# Side-chain changes in a minibinder against a DUF4364 family protein

The target is a DUF4364 family protein from the Terrabacteria group: MINKSLIGSSFETSLRVMLILDELSNFILDEQQLSCIDFIAIYGANFHILDNNLHGNSHLSYSEFSAKSQLVSNSIKLLVIKKYVELIIDDKGYVYKLSENGKQITSKFSNDYSNLYRIALREVLSTFPTLNSYQMKNFIYSTTIQSLED

The starting binder is a 69-residue miniprotein: MLSEEEAEEVIQRIFDIFFGDPDPDIKSSLYKYLKHLSPDELFDILMDAFPGINPEEILERIEERVKRR

Computed backbone of the complex, before any changes:
């Protein structure tokens, strides 16, 4: 089921989650990592890892990160229900990977947005080689605090 | 069923971002048919048809789904 009122945002976020899981398939990723990776990638210029933001310039805030994280959370649930993403339970909790169908669909994404997003993901990985959620969250929080002070 | 606001968001965000701005005739037909879909139906159509598919083919699939009911 699509969550509530923002179908465009829900589909768009679902697409981005699949792109993360495909591009970073060497990692086993949980929901926290997915939320942080997506936020840093779409606002890469605000985080100084890209020249331009994918979604235009924004005054980053805790409420913006919280709202985007909720969209990611809902998209993960939808993708699992529709079997584009598999839930795996391991020692550290719930982690996610693309299903075979999810891999096949995602590998065919070739539009400009998808290509730019994959570039942003590679820059996130270069900045956080282990994709550690504590490090990424601290980076997000410190950047959003600085944005508020400006 | 999708509201007018939801249908416009689909046109503005998904089609403009991913497929390019469609021909006005295609855009008009999209508004006509999108209003008859649930969000869940639209998601399935978009996901099945999305990679490498143009706005005309998406419209055709939506049209077929709506007319089949």
């Amino acid at each position: 089921m699509i969550n509530k009122s923002l179908i465009g945002s829900s589909f768009e976020t679902s697409l981005r989650v699949m792109l993360i899981l495909d591009e970073l398939s060497n990692f086993i990723l949980d929901e926290q990592q997915l939320s942080c990776i997506d936020f840093i990638a779409i606002y890469g210029a605000n985080f100084h890892i890209l020249d331009n933001n994918l979604h235009g310039n924004s005054h980053l805030s805790y409420s913006e990160f919280s709202a985007k994280s909720q969209l990611v959370s809902n998209s993960i649930k939808l993708l699992v229900i529709k079997k584009y993403v598999e839930l795996i339970i391991d020692d550290k909790g719930y982690v996610y990977k693309l299903s075979e169908n999810g891999k096949q669909i995602t590998s065919k994404f070739s539009n400009d947005y998808s290509n730019l997003y994959r570039i942003a993901l590679r820059e996130v990985l270069s900045t956080f080689p282990t994709l550690n959620s504590y490090q990424m969250k601290n980076f997000i929080y410190s950047t959003t605090i600085q944005s508020l002070e400006d | 069923m999708l509201s007018e606001e939801e249908a416009e968001e689909v046109i503005q965000r998904i089609f403009d971002i991913f497929f390019g701005d469609p021909d006005p005739d295609i855009k008009s037909s999209l508004y006509k048919y999108l209003k008859h879909l649930s969000p869940d139906e639209l998601f399935d159509i978009l996901m099945d048809a999305f990679p490498g598919i143009n706005p005309e083919e998406i419209l055709e699939r939506i049209e077929e789904r709506v007319k089949r009911r």

The target site is mostly helical. It combines nonpolar side chains such as Ile7, Phe11, Leu15 and Leu78 with charged ones such as Glu12 and Lys82, bordered by a loop running from Phe109 to Asn111. All structures and binding effects here are computed, and none is measured.

Each design is compared with the parent, meaning the best design so far. The first parent is the starting binder, which the model cannot place reliably on the target. Changes are always in the binder, and target residues are identified as such.

## Helix 3 and position 13

Arg13→His + Asp48→Ile is less likely to bind than the parent, by the model. The pair removes a positive charge from helix 1 and a negative one from helix 3. Neither version has a trustworthy placement, so contacts cannot explain the drop, and both changes are discarded.

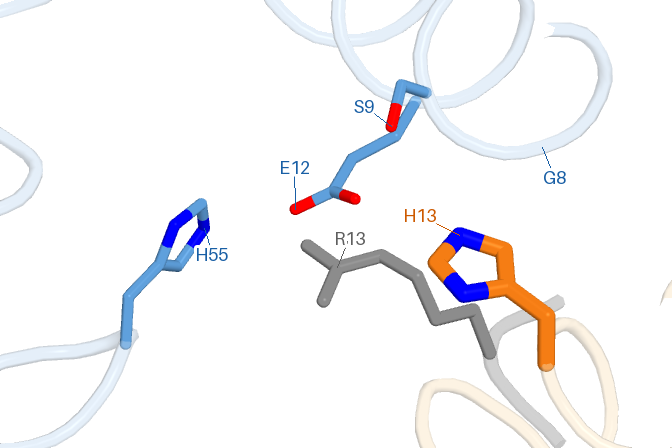
Arg13→His near target Gly8, Ser9, Glu12 and His55, with the old side chain gray, the new one orange and target residues blue. Only one of the repeated predictions is pictured each time, with dashes for its possible hydrogen bonds; the text counts only contacts that most of the models share.

With Asp44→Gln + Met47→Trp, the predicted chance of binding falls. Helix 3 loses an acid and trades a flexible side chain for a large, rigid ring. The binder's position remains uncertain, and the two effects cannot be separated.

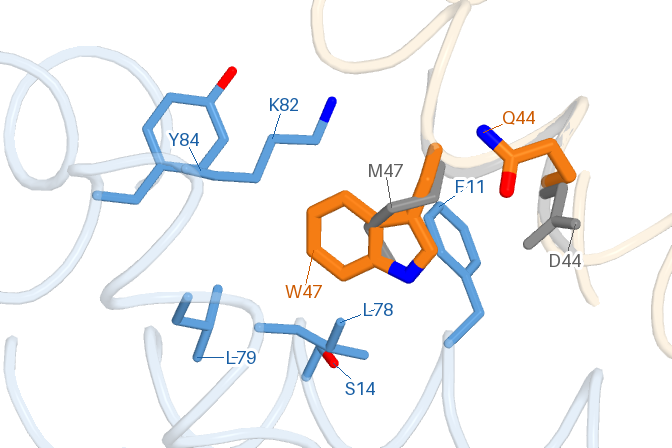
Met47→Trp + Asp44→Gln near target Phe11, Leu78, Lys82 and Tyr84, with the old binder laid onto the new pose.

Leu46→Ala also makes binding less likely in the model. Cutting leucine back to a methyl group removes nonpolar surface from helix 3. That surface could serve either the binder's fold or the interface, and without a settled complex it is unclear which.

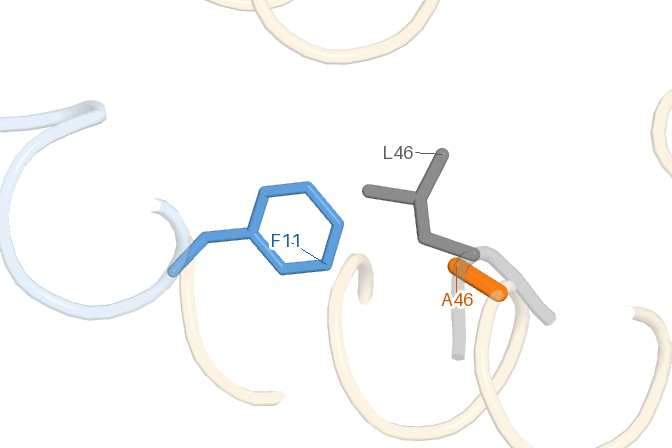
Leu46→Ala beside target Phe11.

Asp48→Lys leaves the predicted likelihood of binding about the same. Reversing the charge does not settle the binder onto the target, which suggests that charge here matters little in this background. The parent stays.

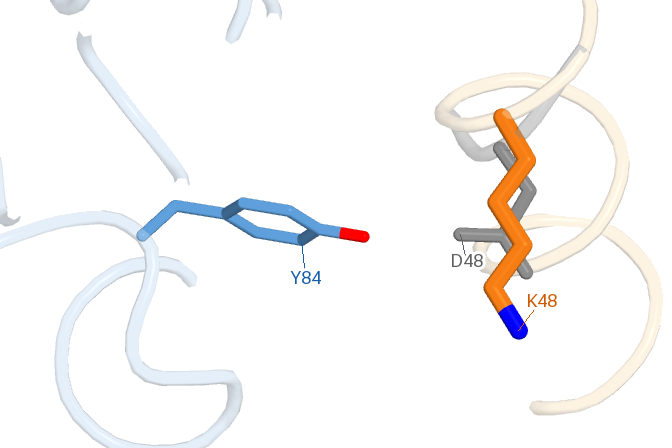
Asp48→Lys beside target Tyr84.

The model finds Met47→His less likely to bind. Histidine is more polar and less pliable than methionine, which may suit this helix 3 position poorly, though there are no dependable contacts to check that against.

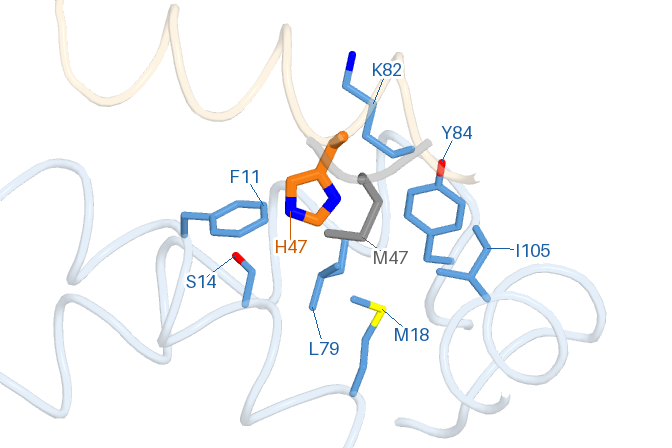
Met47→His near target Phe11, Met18, Lys82, Tyr84 and Ile105.

Phe43→Trp + Leu46→Met lowers the modelled chance of binding. Both helix 3 positions stay hydrophobic, but one ring grows and a branched chain becomes linear. The placement is still unresolved, so the cause is unknown, and the starting binder remains the parent.

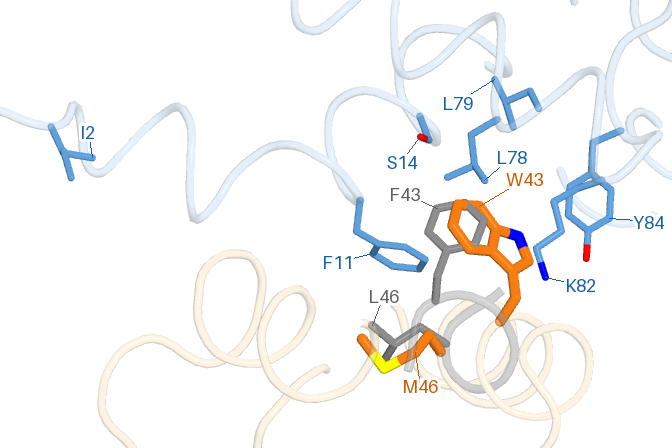
Phe43→Trp + Leu46→Met near target Phe11, Leu78, Lys82 and Tyr84.

## Where helices 1 and 3 face the target

Ile17→Arg is more likely to bind, by the model, and becomes the parent. The binder now takes a defined position. From helix 1, Arg17 forms a salt bridge with target Glu12 and lies against target Tyr113. Isoleucine has no charge to offer that acid, so the new pairing plausibly helps fix the binder's orientation.

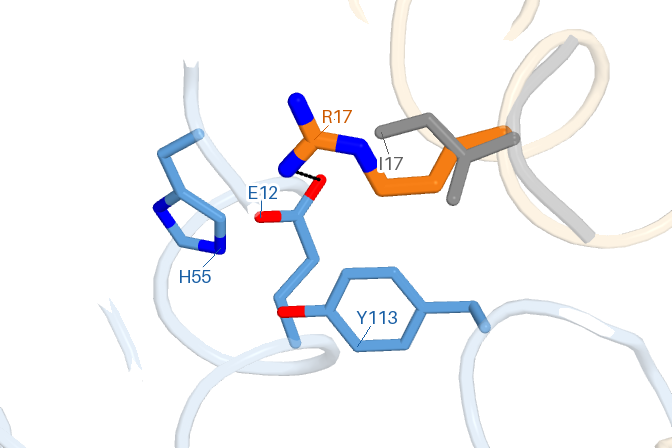
Ile17→Arg with target Glu12, His55 and Tyr113.

For Glu6→Arg + Phe50→Tyr, binding is predicted to be less likely. In the parent, Glu6 on helix 1 touches target Ser5, while Phe50 on helix 3 sits among target Phe11, Leu15 and Phe109. The defined placement disappears. A hydroxyl may be unwelcome in those oily surroundings, but the charge reversal could also be responsible.

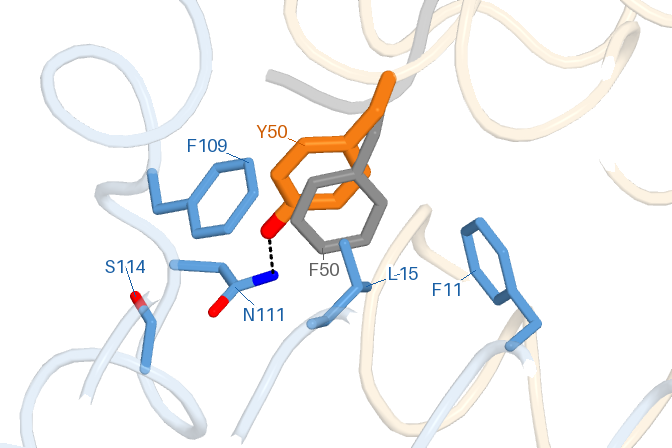
Phe50→Tyr with target Phe11, Leu15, Phe109 and Asn111.

Glu6→Ser + Ile14→Arg + Phe50→Thr is far less likely to bind in the model, which can no longer position the binder with confidence. Ile14, on helix 1, lies against target Gly8 and Phe11 in the parent. Putting a charge there while swapping the Phe50 ring for a small polar group probably spoils the nonpolar contact on both helices. The shortening of Glu6 may contribute too.

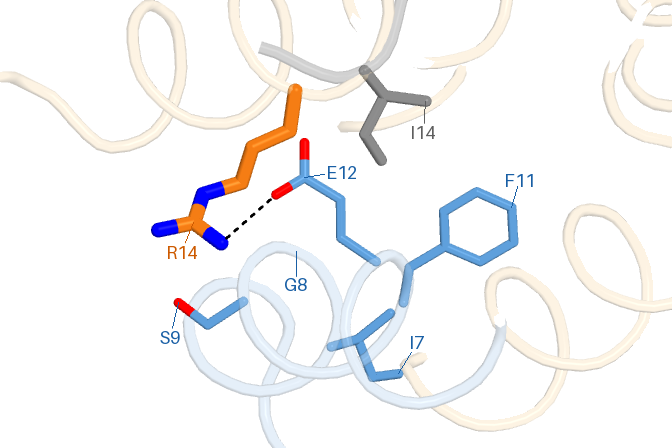
Ile14→Arg near target Ile7, Gly8, Phe11 and Glu12.

Leu42→Trp reduces the predicted likelihood of binding. The parent's leucine, on helix 3, meets target Ile7, and with tryptophan the complex becomes uncertain. Since both residues are hydrophobic, size or shape is the likelier problem, either against the target or within the binder.

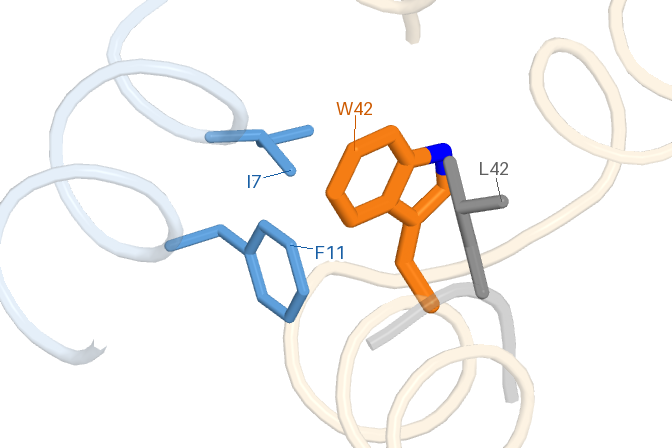
Leu42→Trp with target Ile7 and Phe11.

The modelled chance of binding drops steeply with Arg17→His + Leu46→Thr + Phe50→His, and no reliable placement survives. Histidine is shorter than arginine and mostly neutral, a poor substitute in the salt bridge to target Glu12. The other changes put polar groups where Leu46 and Phe50 meet target Phe11. Any of these could hurt, so the Ile17→Arg design remains the parent.

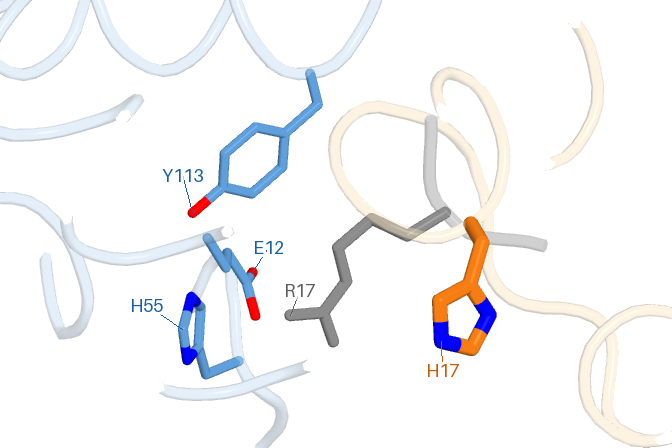
Arg17→His near target Glu12, His55 and Tyr113.

Ile14→Leu is about as likely to bind as the parent, according to the model. Leucine keeps the contact with target Phe11 and gives up the one with target Gly8. A similarly sized hydrophobic side chain seems adequate here, and the change is not carried forward.

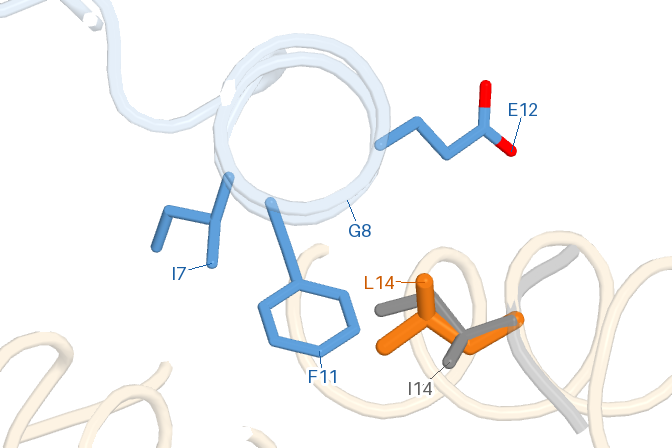
Ile14→Leu with target Ile7, Gly8, Phe11 and Glu12.

## The end of helix 3 and the nonpolar face

Pro51→Ala raises the predicted likelihood of binding and is kept. Proline touches target Lys108 and Phe109. Alanine retains the Lys108 contact and adds a backbone hydrogen bond to target Ser110. Unlike proline, it has a backbone NH and no ring restricting the chain, which may let the end of helix 3 fit the target loop better.

The effects spread across the interface. Binder Glu6 reaches target Ile7, Arg13 hydrogen-bonds to target Ser9, and Phe43 gains target Leu15. Meanwhile, binder Ile14 leaves target Gly8 and Phe11, and Phe18 leaves target Leu15.

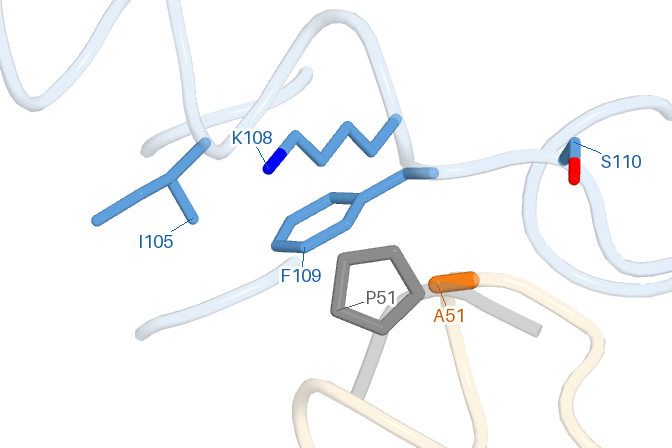
Pro51→Ala with target Ile105, Lys108, Phe109 and Ser110.

By the model, Arg17→Ala + Phe18→Tyr + Phe43→Trp is much less likely to bind, and its position on the target becomes unclear. Alanine cannot reproduce Arg17's salt bridge with target Glu12 or its hydrogen bond to target His55. Tyrosine adds a hydroxyl to the helix 1 ring that meets target Glu12 and Tyr113.

Phe43 is enclosed by target Phe11, Ser14, Leu15, Leu78, Lys82 and Tyr84, so tryptophan may crowd that pocket. This would fit the earlier Trp43 design, although neither tests it alone.

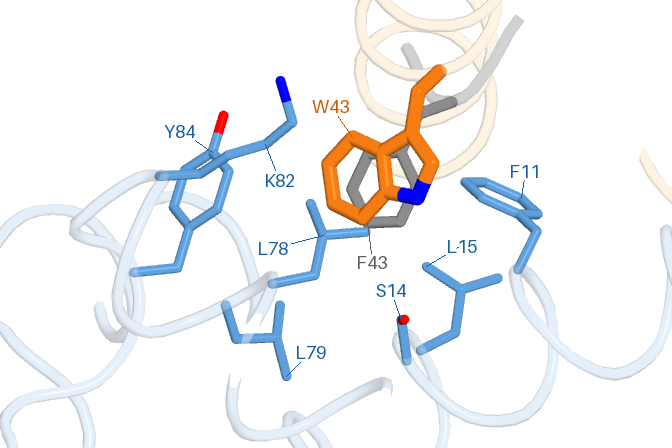
Phe43→Trp among target Phe11, Ser14, Leu15, Leu78, Lys82 and Tyr84.

## Polar edges and aromatic contacts

Arg13→His + Asp16→Lys + Pro39→Ala comes out more likely to bind in the model, and all three changes pass into the parent. Arg13 makes a salt bridge with target Glu12 and a hydrogen bond to target Ser9. His13 instead hydrogen-bonds to that glutamate and rests against target Gly8 and Ser9. Position 16 on helix 1 has no lasting target contact before or after, and position 39 on helix 3 only grazes target Phe11 either way.

The compact ring may suit the shallow surface around the target's glycine, but it cannot be credited alone. Arg13→His also appears in the first, unsuccessful design, with a different partner and parent.

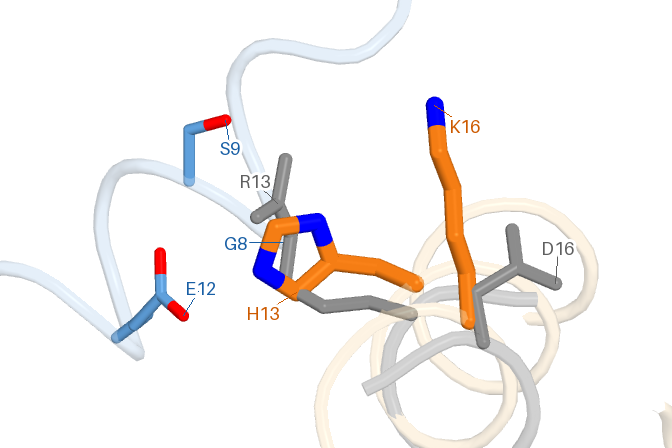
Arg13→His + Asp16→Lys near target Gly8, Ser9 and Glu12.

Phe50→Ala makes binding far less likely, by the model. In the parent, the ring contacts target Leu15, Leu19, Phe109 and Tyr113, while its backbone hydrogen-bonds to the backbone of target Ser110 and Asn111. Alanine keeps only the Phe109 contact, and the binder shifts.

Binder Ile14 picks up target Phe11, and Phe18 gains target Leu15 and Asn111. However, Glu9, Val10 and Arg17 lose their links to target Gly8, Ile7 and His55, respectively. This single change suggests that the ring fills a hydrophobic pocket and holds the backbone in register with the loop. Phe50 stays.

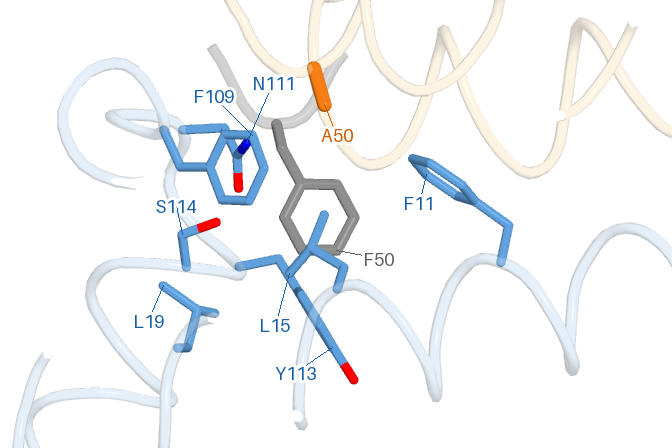
Phe50→Ala with target Leu15, Leu19, Phe109, Asn111 and Tyr113.

Glu9→Asp + Phe18→Val + Leu30→Val sharply cuts the predicted chance of binding. On helix 1, Asp9 preserves glutamate's contact with target Ser5 and its hydrogen bond to the backbone of target Gly8. Val18 loses the ring's contacts with target Glu12 and Tyr113, merely brushing target Asn111. Position 30, on helix 2, stays off the interface.

Helix 3 suffers too, as Leu46, Ala49 and Phe50 lose their links to target Glu12, Asn111 and Leu19, respectively. The missing ring is the most visible suspect, though the other changes could disturb the fold.

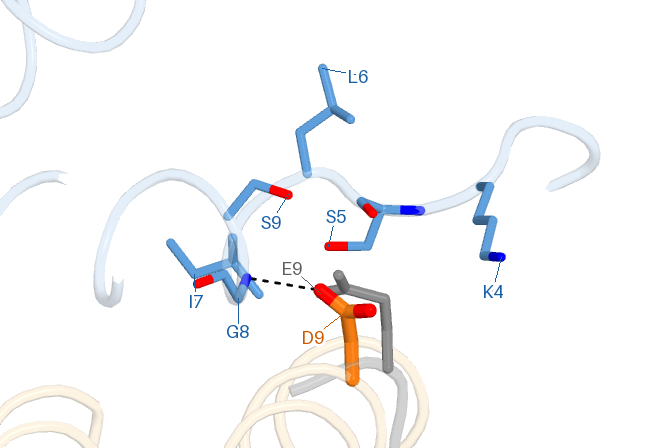
Glu9→Asp near target Ser5, Ile7, Gly8 and Ser9.

## Positions in and near the binder's loops

Phe18→Val + Asp21→Tyr + Asp48→Glu is also much less likely to bind in the model. Val18 makes no steady target contact, and neither does loop position 21 or helix position 48, before or after. The binder moves, with Asp44 gaining a salt bridge to target Lys82 and Met47 reaching target Phe11 and Met18. Phe43 and Leu46 both lose target Leu15, and Leu46 also leaves target Glu12.

The new contacts apparently do not make up for the old arrangement. Both Val18 designs fare badly, which points to the phenylalanine without isolating it, and the parent is retained.

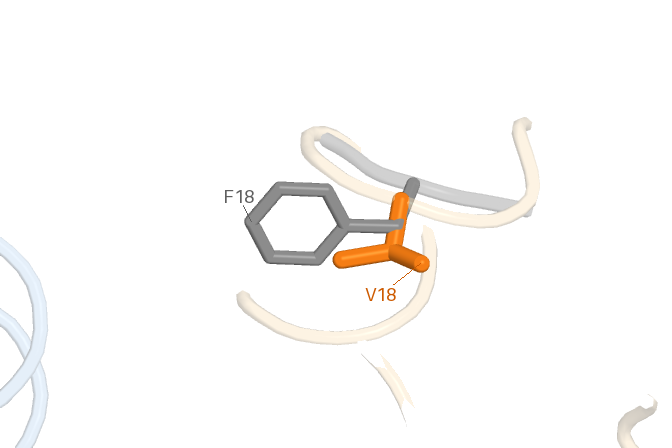
Phe18→Val, with the old binder laid onto the new pose and no target residue close enough to draw.

Ile53→Leu + Asn54→Thr is predicted to be more likely to bind, and both changes are kept. They lie in the loop after helix 3, and neither position has a steady target contact in either version. Elsewhere, binder His13 gains a hydrogen bond to the backbone of target Gly8, while Arg17 stops resting against target His55. The contacts do not clearly explain the gain, which may come indirectly from the loop's shape.

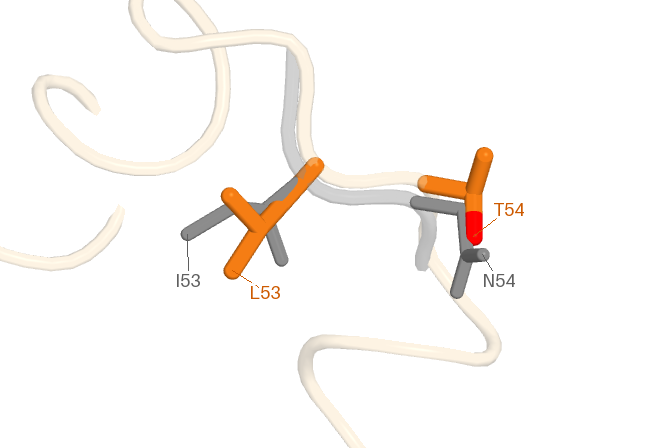
Ile53→Leu + Asn54→Thr, with no target residue close enough to draw.

## The interface as a whole

That last design is the best overall. It has a confidently modelled interface and is predicted to be far more likely to bind than the starting binder. It carries Arg13→His + Asp16→Lys + Ile17→Arg + Pro39→Ala + Pro51→Ala + Ile53→Leu + Asn54→Thr.

Its sequence is: MLSEEEAEEVIQHIFKRFFGDPDPDIKSSLYKYLKHLSADELFDILMDAFAGLTPEEILERIEERVKRR

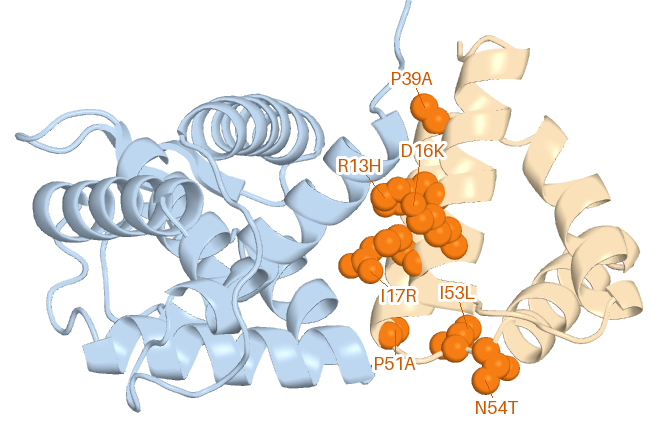
The whole final complex, with the target pale blue, the binder pale orange and side chains that differ from the start as orange spheres.

The predictions favor a hydrophobic face on helix 3. Binder Phe50 fits among target Leu15, Leu19, Phe109 and Tyr113, and Phe43 occupies the pocket lined by target Phe11, Leu78 and Tyr84. Leu46 and Met47 lie between them against target Leu15. At the helix end, alanine is preferred to proline at 51, and the backbone of residues 49 to 51 hydrogen-bonds to target Ser110 and Asn111.

On helix 1, they favor a long, positive side chain at 17 to pair with target Glu12, and phenylalanine at 18 beside target Tyr113. Binder Glu9 and His13 bond to the target backbone around Gly8, Val10 covers target Ile7 and Phe11, and Asp40 on helix 3 pairs with target Lys82. The individual value of these supporting contacts is untested.

The clearest things to avoid, by the model, are alanine at 50 or 46, tryptophan at 42 and histidine at 47. Polar residues at 50, tryptophan at 43, valine at 18 and replacements for Arg17 also look unfavorable, although that evidence comes only from combined changes.